# Fitting an antibody to a HicB-like antitoxin

How can a binder cover greasy side chains when charged ones lie all around them? This site mixes hydrophobic residues with many acidic ones, and burying a charge without a partner is costly.

The target is a HicB-like antitoxin of toxin-antitoxin system domain-containing protein: MKYTYLALFEVDKENGGYNISFPDFHGAFSEADSLNEAIFNAREVLEIYTIMFEDEGKEFPKASSFKALASNLASDEDVIQAISVDTELVRERERSKIVNKTVTLPSWLVEVGKENKVNFSQLLQKAIREELQV

The starting binder is an antibody Fv: VH: QVQLVQSGAEVKKPGASVKVSCKGSGYDFNRLQLHWVRQAPGQRLEWIGEIFLLFGTAKYNQKFKGRVTLTVDISASTAYMELSSLRSEDTAVYYCARLFFLDPDELSFIWGQGTLVTVSS VL: DVVMTQSPLSLPVTPGEPASISCRSSQSTRHSNGFSYLNWYLQKPGQSPQLLIYGTDYRSSGVPDRFSGSGSGTDFTLKISRVEAEDVGVYYCMQRYGPRLTFGQGTKVEIK

Predicted structure:
């Protein structure tokens, strides 16, 4: 099923970046350091909540309108972002086998990544999803 | 009903690492977020971080960033918290807690039993 | 960062009498959807925290009606109309702020 809900990105003036919420879903919170990351993190949260609502047979909340949310903003720096998800695509990705993929990276980048305990597989998956908007 | 069972108590020396496991049973383990919280003796509950189990995506309390890693093995229905460079101040009971809805508006947690980690020389 | 401050930190009580615990947040807890994600928990000795009150004033399922929550903005109160012996333990207020869980210091309730 395809769903679209409005996310609210509230600027975190103390630490920078955004606090992410979906006004139509209780507890659907996240955060991000940039707008691009906020869009990705918001999609992840909405995917999780919509999958859970489907699996448990819960009634989906009515999506709030842009007008309703815009009239209640606390700051003109806040962002209202439409987020669309497709739960069938999410379930297909979860059914896919995980395969090893060998990639070539500059040695300095591998060393820095290891020193900072980077999860290369998770970052690569995130980057590919962002590039393809999936 | 999902039940969360944590690994047993651990005694570590300063500078070591600890990896606490949190195994889900019963229902679908990978639904909402799983949080890690600790409580040092006589202290308040302190949030360590959360992980979205389906994707393995983690967010951390900045206090612990660089020392803590949250991971999940979906096939084993098990989440892990690894804390490195242990100090005596890290002596605490560590809890995992998974979000779920009791009803449409009541979001709650299922808590693990806690894991005592003692850091002493 | 949000700071939650509880008062009192220790509360000796006599069974049958009322008790009241306050919690103050350094920032408003009200979300843009009108809900305040301010919860109250009881942690009995040797146990995990147990949810009592969610969303400021809603009792969790199975919680006796002697427990009630109130408040708005930054000031919140948990009341026990008639304390029973089983009510001993440490009471925490907790706020969700983004992904973070922020707890008060705890109020130890014990029998005089």
């Amino acid at each position: 099923m395809k769903y679209t809900y409005l996310a609210l990105f509230e600027v975190d003036k103390e630490n920078g970046g955004y606090n992410i919420s979906f006004p139509d879903f209780h507890g659907a919170f996240s955060e991000a350091d940039s707008l691009n990351e906020a869009i990705f993190n918001a999609r992840e949260v909405l995917e999780i909540y919509t999958i859970m609502f489907e699996d448990e047979g819960k009634e989906f909340p009515k999506a709030s309108s842009f007008k309703a949310l815009a009239s209640n903003l606390a700051s003109d720096e806040d962002v209202i972002q439409a987020i669309s998800v497709d739960t069938e695509l999410v379930r297909e990705r979860e059914r896919s086998k995980i395969v090893n993929k060998t990639v070539t990276l500059p040695s300095w980048l591998v060393e820095v990544g290891k020193e900072n305990k980077v999860n290369f597989s998770q970052l690569l998956q995130k980057a590919i999803r962002e590039e393809l908007q999936v | 009903q999902v039940q969360l069972v944590q690994s047993g108590a651990e005694v570590k020396k300063p500078g070591a690492s600890v990896k606490v496991s949190c195994k889900g049973s019963g229902y679908d383990f990978n639904r909402l977020q799983l949080h890690w919280v600790r409580q040092a003796p006589g202290q308040r509950l302190e949030w360590i971080g959360e992980i979205f189990l389906l994707f393995g995506t983690a967010k951390y309390n900045q206090k612990f960033k660089g020392r803590v890693t949250l991971t999940v093995d979906i096939s084993a229905s098990t989440a892990y918290m690894e804390l490195s460079s242990l100090r005596s101040e890290d002596t605490a009971v560590y809890y995992c807690a998974r979000l779920f809805f009791l009803d449409p508006d009541e979001l709650s947690f299922i808590w693990g039993q806690g894991t005592l980690v003692t850091v002493s020389s | 960062d949000v700071v939650m401050t509880q008062s009192p930190l220790s509360l000796p009580v006599t069974p049958g009498e009322p008790a009241s615990i306050s919690c103050r947040s350094s920032q408003s807890t009200r979300h843009s959807n009108g809900f305040s994600y301010l919860n109250w928990y009881l942690q009995k000795p040797g146990q995990s925290p147990q949810l009592l009150i969610y969303g400021t004033d809603y009792r969790s399922s199975g919680v006796p009606d002697r427990f009630s929550g109130s408040g708005s903005g930054t000031d919140f109160t948990l009341k026990i109309s008639r304390v029973e012996a089983e009510d001993v333990g440490v009471y925490y207020c907790m706020q969700r702020y983004g992904p973070r869980l922020t707890f008060g210091q705890g109020t130890k309730v014990e029998i005089k």

All structures and binding effects here are computed, and experiments would be needed to confirm them. Each variant is made from the template, the best design so far, and compared with it. Binder residues are marked heavy or light, and all others belong to the target. Numbering is sequential along each chain rather than following an antibody scheme.

## 1. Heavy Leu32Tyr/Phe52Leu/Phe55Tyr

Problem: What follows from two new tyrosines and a leucine across CDR-H1 and CDR-H2?

Solution: Computed binding goes up, and this variant becomes the template. Heavy Tyr55 keeps the packing against Glu44 and Ile48, reaches Arg129, and hydrogen-bonds to Glu47 and Arg93. Heavy Tyr32 trades contact with Tyr49 for a hydrogen bond to Glu56, while heavy Leu52 keeps Ile48 but gives up Val45. Hydroxyl-bearing rings plausibly suit this mixed surface, though no mutation is tested alone.

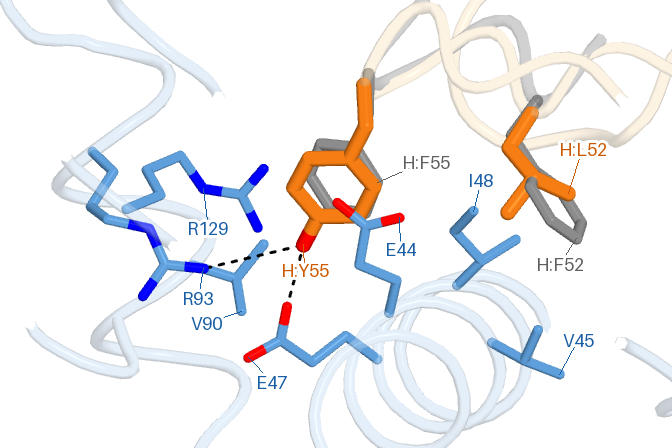
Heavy Phe52Leu/Phe55Tyr near target Glu44, Glu47, Ile48 and Arg93, with old side chains gray, new ones orange and target residues blue. Each close-up shows one of several predicted models, with close polar atoms joined by dashes; only those that persist from model to model count as bonds in the text.

## 2. Heavy Asp105Gly and light Tyr97Asn/Gly98Pro

Problem: How does a glycine in CDR-H3 fare alongside two mutations in CDR-L3?

Solution: Computed binding is about unchanged, so the template stays. Heavy Gly105 only grazes His26, where aspartate packed. Light Asn97 loses the hydrogen bond to Glu10, and light Pro98 just brushes Asn19. The lost contacts appear dispensable, unless the effects cancel.

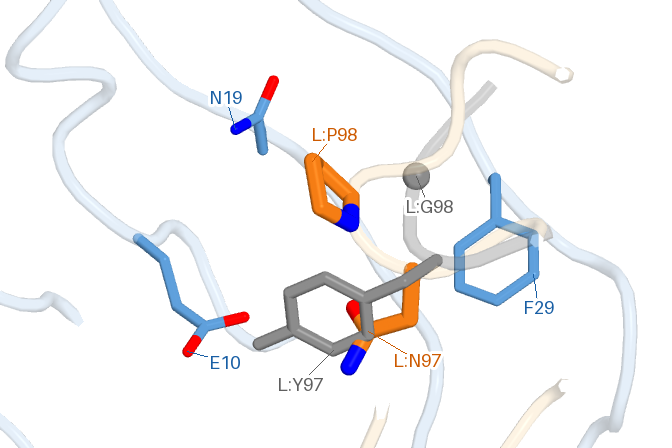
Light Tyr97Asn/Gly98Pro with target Glu10, Asn19 and Phe29.

## 3. Heavy Phe101Trp and light Tyr37Arg

Problem: What do a larger ring in CDR-H3 and a positive charge in CDR-L1 do?

Solution: The variant is inferior by the score and is dropped. Heavy Phe101 lies against Tyr49, Met52, Phe53 and Lys58, whereas tryptophan rests on His26. Light Arg37 loses the tyrosine's hydrogen bond to His26 and its packing against His26 and Phe29. Either loss of aromatic packing could be responsible.

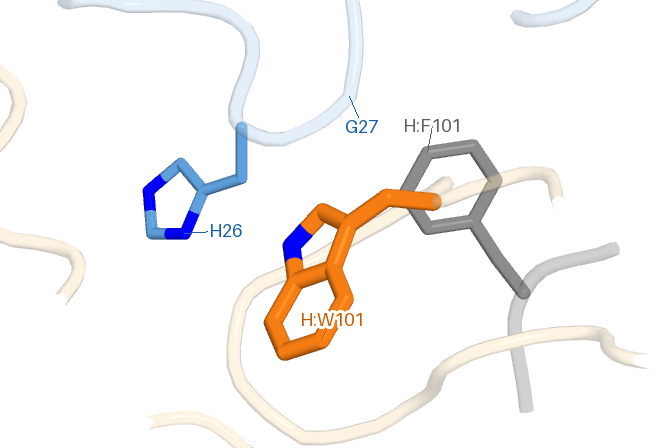
Heavy Phe101Trp near target His26 and Gly27, with the old binder laid onto the new pose.

## 4. Heavy Glu106Leu

Problem: What happens when an acidic CDR-H3 residue turns hydrophobic?

Solution: Computed binding goes up, giving a new template. The glutamate has no stable partner, but heavy Leu106 packs against Glu56 and Lys58. The loop's contacts also shift, with heavy Phe100 taking over Tyr49 and Met52 from heavy Phe101, and heavy Leu102 reaching Tyr49. Replacing an acid near Glu56 with nonpolar surface probably helps, even though heavy Tyr32 loses its hydrogen bond there.

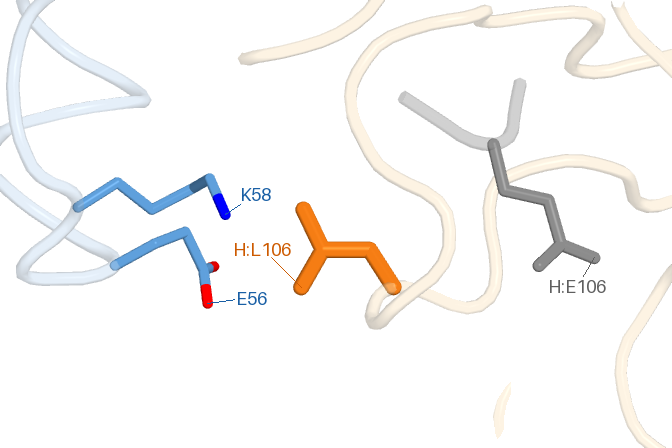
Heavy Glu106Leu near target Glu56 and Lys58, with the old binder laid onto the new pose.

## 5. Heavy Asp28Ala/Tyr32Phe and light Gly98Ala

Problem: Does it matter if CDR-H1 sheds a charge and a hydroxyl while CDR-L3 gains a methyl?

Solution: The variant is level by the score and is not kept. Heavy Ala28 removes a like charge near Asp55, heavy Phe32 covers Met52 as tyrosine does, and light Ala98 only skims the surface around Phe29. Relieving the repulsion brings no evident net benefit.

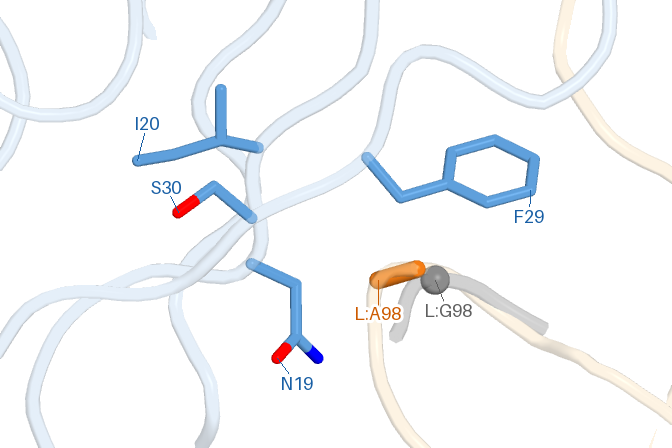
Light Gly98Ala with target Asn19, Ile20, Phe29 and Ser30.

## 6. Heavy Leu54Arg/Phe101Leu and light Arg100Pro

Problem: What if CDR-H2 gains an arginine, CDR-L3 loses one, and CDR-H3 swaps a ring for leucine?

Solution: Computed binding goes down sharply, and the template stands. In the template, heavy Leu54 packs against Ile48 and Glu94, and light Arg100 forms a salt bridge with Glu31. The variant cannot be placed reliably, so its contacts are unknown. A charge beside Ile48 and removal of the bridge are both possible causes.

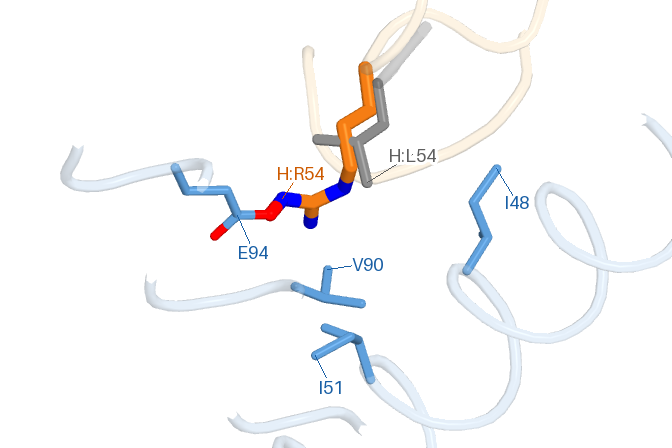
Heavy Leu54Arg with target Ile48, Ile51, Val90 and Glu94.

## 7. Heavy Leu54Ile/Tyr55Leu

Problem: How does CDR-H2 respond to isoleucine and leucine side by side?

Solution: This variant is far inferior by the score and is discarded. Heavy Ile54 scarcely reaches Ile48 and Glu94, against which leucine packs. Heavy Leu55 retains only Glu44, losing the tyrosine's other packing and its hydrogen bond to Glu47. Shape and polar reach seem to matter here beyond hydrophobicity alone.

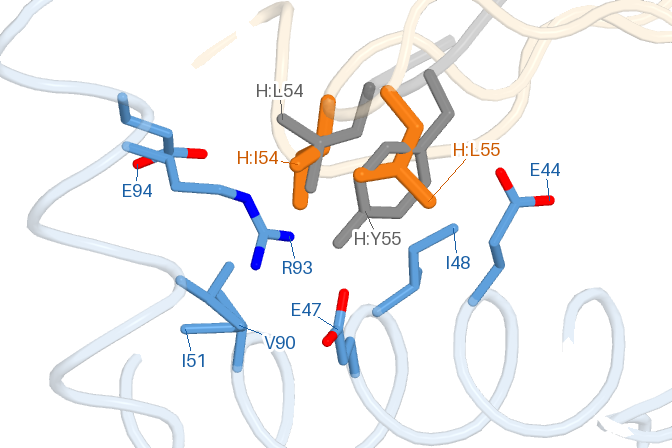
Heavy Leu54Ile/Tyr55Leu with target Glu44, Glu47, Ile48 and Glu94.

## 8. Heavy Tyr55Glu and light Arg100Asn

Problem: What comes of an acid in CDR-H2 and a neutral amide in CDR-L3?

Solution: Computed binding goes down steeply, and neither mutation is kept. No trustworthy model of the complex emerges. Heavy Glu55 would replace a ring with a negative charge beside Glu44 and Glu47, and light Asn100 cannot form the salt bridge to Glu31. Both changes plausibly disfavor this acidic surface.

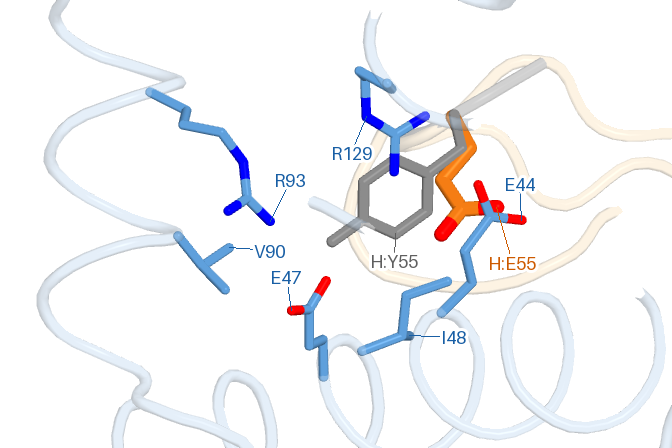
Heavy Tyr55Glu near target Glu44, Glu47 and Ile48, with the variant laid onto the earlier design's pose.

## 9. Heavy Leu52Glu/Phe101Trp

Problem: How does tryptophan in CDR-H3 fare when paired with glutamate in CDR-H2?

Solution: The pair is inferior by the score, leaving the template in place. Heavy Glu52 still touches Ile48 but brings its charge close to Glu44. Heavy Trp101 packs against His26, which phenylalanine only grazes. Repulsion is a reasonable explanation, although the tryptophan may contribute.

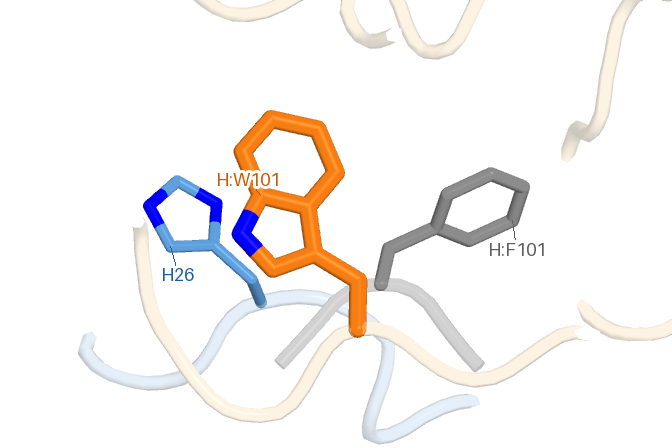
Heavy Phe101Trp with target His26.

## 10. Heavy Leu54Met and light Pro99Ile

Problem: What do two nonpolar exchanges, in CDR-H2 and CDR-L3, bring?

Solution: The variant is superior by the score and becomes the template. Heavy Met54 keeps Ile48 but no longer packs against Glu94. Light Ile99 retains proline's contacts with Ser30 and Glu31 and adds Phe29. The gain may come from covering that ring, from methionine's flexibility, or from both.

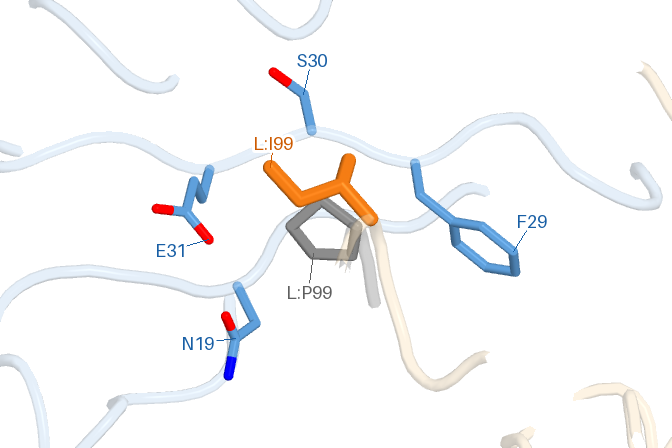
Light Pro99Ile with target Asn19, Phe29, Ser30 and Glu31.

## 11. Heavy Thr57Ser/Phe101Leu

Problem: What is the effect of smaller side chains in CDR-H2 and CDR-H3?

Solution: Computed binding holds steady, and the template is retained. Heavy Ser57 keeps the hydrogen bond to Glu44 but loses the one to Lys126. Heavy Leu101 preserves both the His26 contact and a backbone hydrogen bond to Tyr49, so a ring seems unnecessary there.

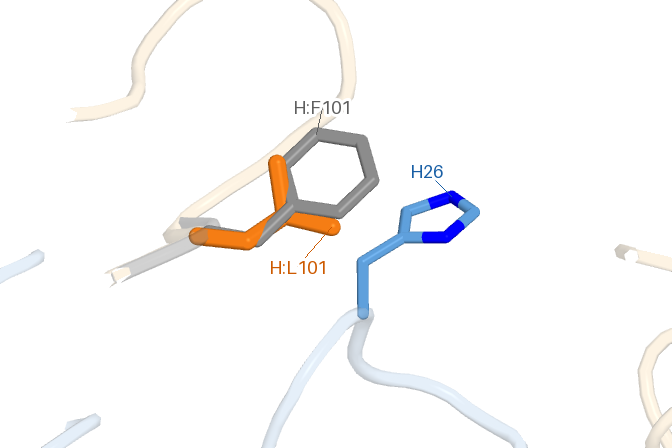
Heavy Phe101Leu with target His26.

## 12. Heavy Asn30Thr

Problem: Does exchanging an amide for a hydroxyl in CDR-H1 make a difference?

Solution: The two designs are comparable by the score, so asparagine stays. Heavy Asn30 hydrogen-bonds to Glu94, which threonine hardly reaches. That bond apparently adds little, perhaps because water can replace it.

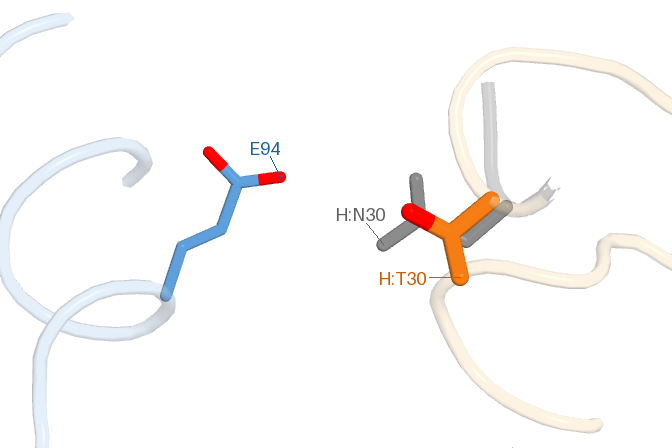
Heavy Asn30Thr with target Glu94.

## 13. Light Asn33Val

Problem: What happens when a polar CDR-L1 residue becomes valine?

Solution: Computed binding is essentially the same, and the mutation is not carried forward. Packing at this position moves from Pro23 to His26, and light Tyr37 gains a hydrogen bond to the Gly27 backbone. The contacts do not explain why this brings no gain.

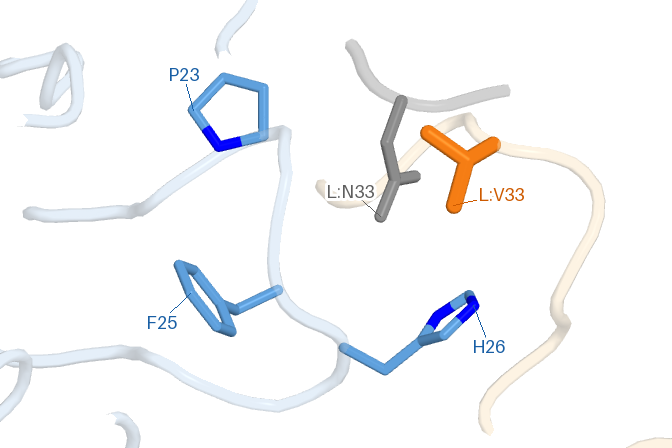
Light Asn33Val with target Pro23, Phe25 and His26.

## 14. Heavy Tyr55His

Problem: How does a smaller polar ring compare with tyrosine in CDR-H2?

Solution: It is about equal by the score, and the template keeps tyrosine. Heavy His55 still packs against Glu44 and Ile48 and hydrogen-bonds to Glu47, while contacts with Arg93 and Arg129 disappear. This suggests that the two arginines are secondary partners.

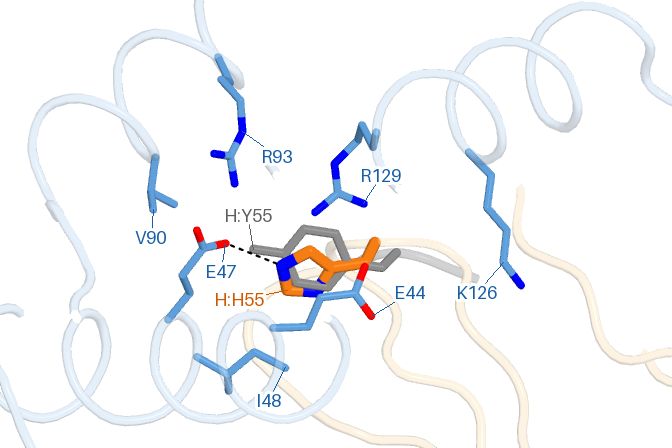
Heavy Tyr55His with target Glu44, Glu47, Ile48, Arg93 and Arg129.

## The resulting design

Variant 10 is the best overall, far superior to the start by the score, with a confidently predicted interface. It carries heavy Leu32Tyr/Phe52Leu/Leu54Met/Phe55Tyr/Glu106Leu and light Pro99Ile.

Its sequence is: VH: QVQLVQSGAEVKKPGASVKVSCKGSGYDFNRYQLHWVRQAPGQRLEWIGEILLMYGTAKYNQKFKGRVTLTVDISASTAYMELSSLRSEDTAVYYCARLFFLDPDLLSFIWGQGTLVTVSS VL: DVVMTQSPLSLPVTPGEPASISCRSSQSTRHSNGFSYLNWYLQKPGQSPQLLIYGTDYRSSGVPDRFSGSGSGTDFTLKISRVEAEDVGVYYCMQRYGIRLTFGQGTKVEIK

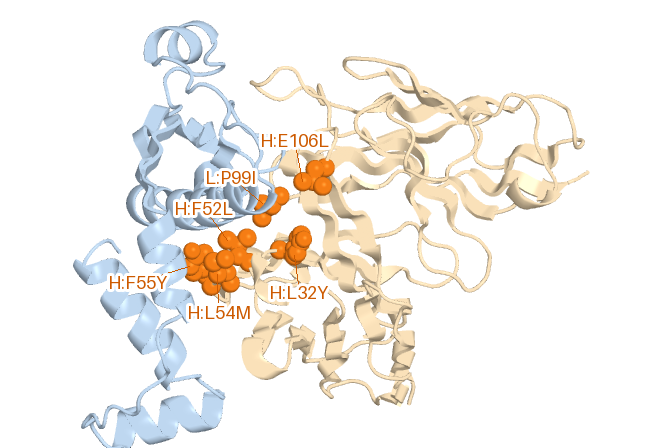
The whole final complex, with the target pale blue, the binder pale orange and side chains that differ from the start as orange spheres.

## What this target wants

The predictions favor nonpolar cover for the helical face bearing Ile48, Tyr49, Met52 and Phe53, supplied by heavy Leu52, Met54, Phe100 and Leu102. At heavy position 55 they favor a ring that can hydrogen-bond to Glu47, either tyrosine or histidine. At heavy position 106, near Glu56, leucine is preferred to glutamate, the only gain traced to a single mutation.

Around His26 and Phe29, the favored design uses aromatic light Tyr37 and hydrophobic light Ile99. Positive charges meet nearby acids, with heavy Arg31 at Asp55, heavy Lys59 at Glu37 and light Arg100 at Glu31. Heavy positions 30 and 57 and light position 33 tolerate the small replacements tried.

The cautions all come from combined mutations, so each is tentative. The predictions disfavor acids at heavy positions 52 and 55, leucine at heavy 55, arginine or isoleucine at heavy 54, tryptophan at heavy 101, and replacement of light Tyr37 or light Arg100.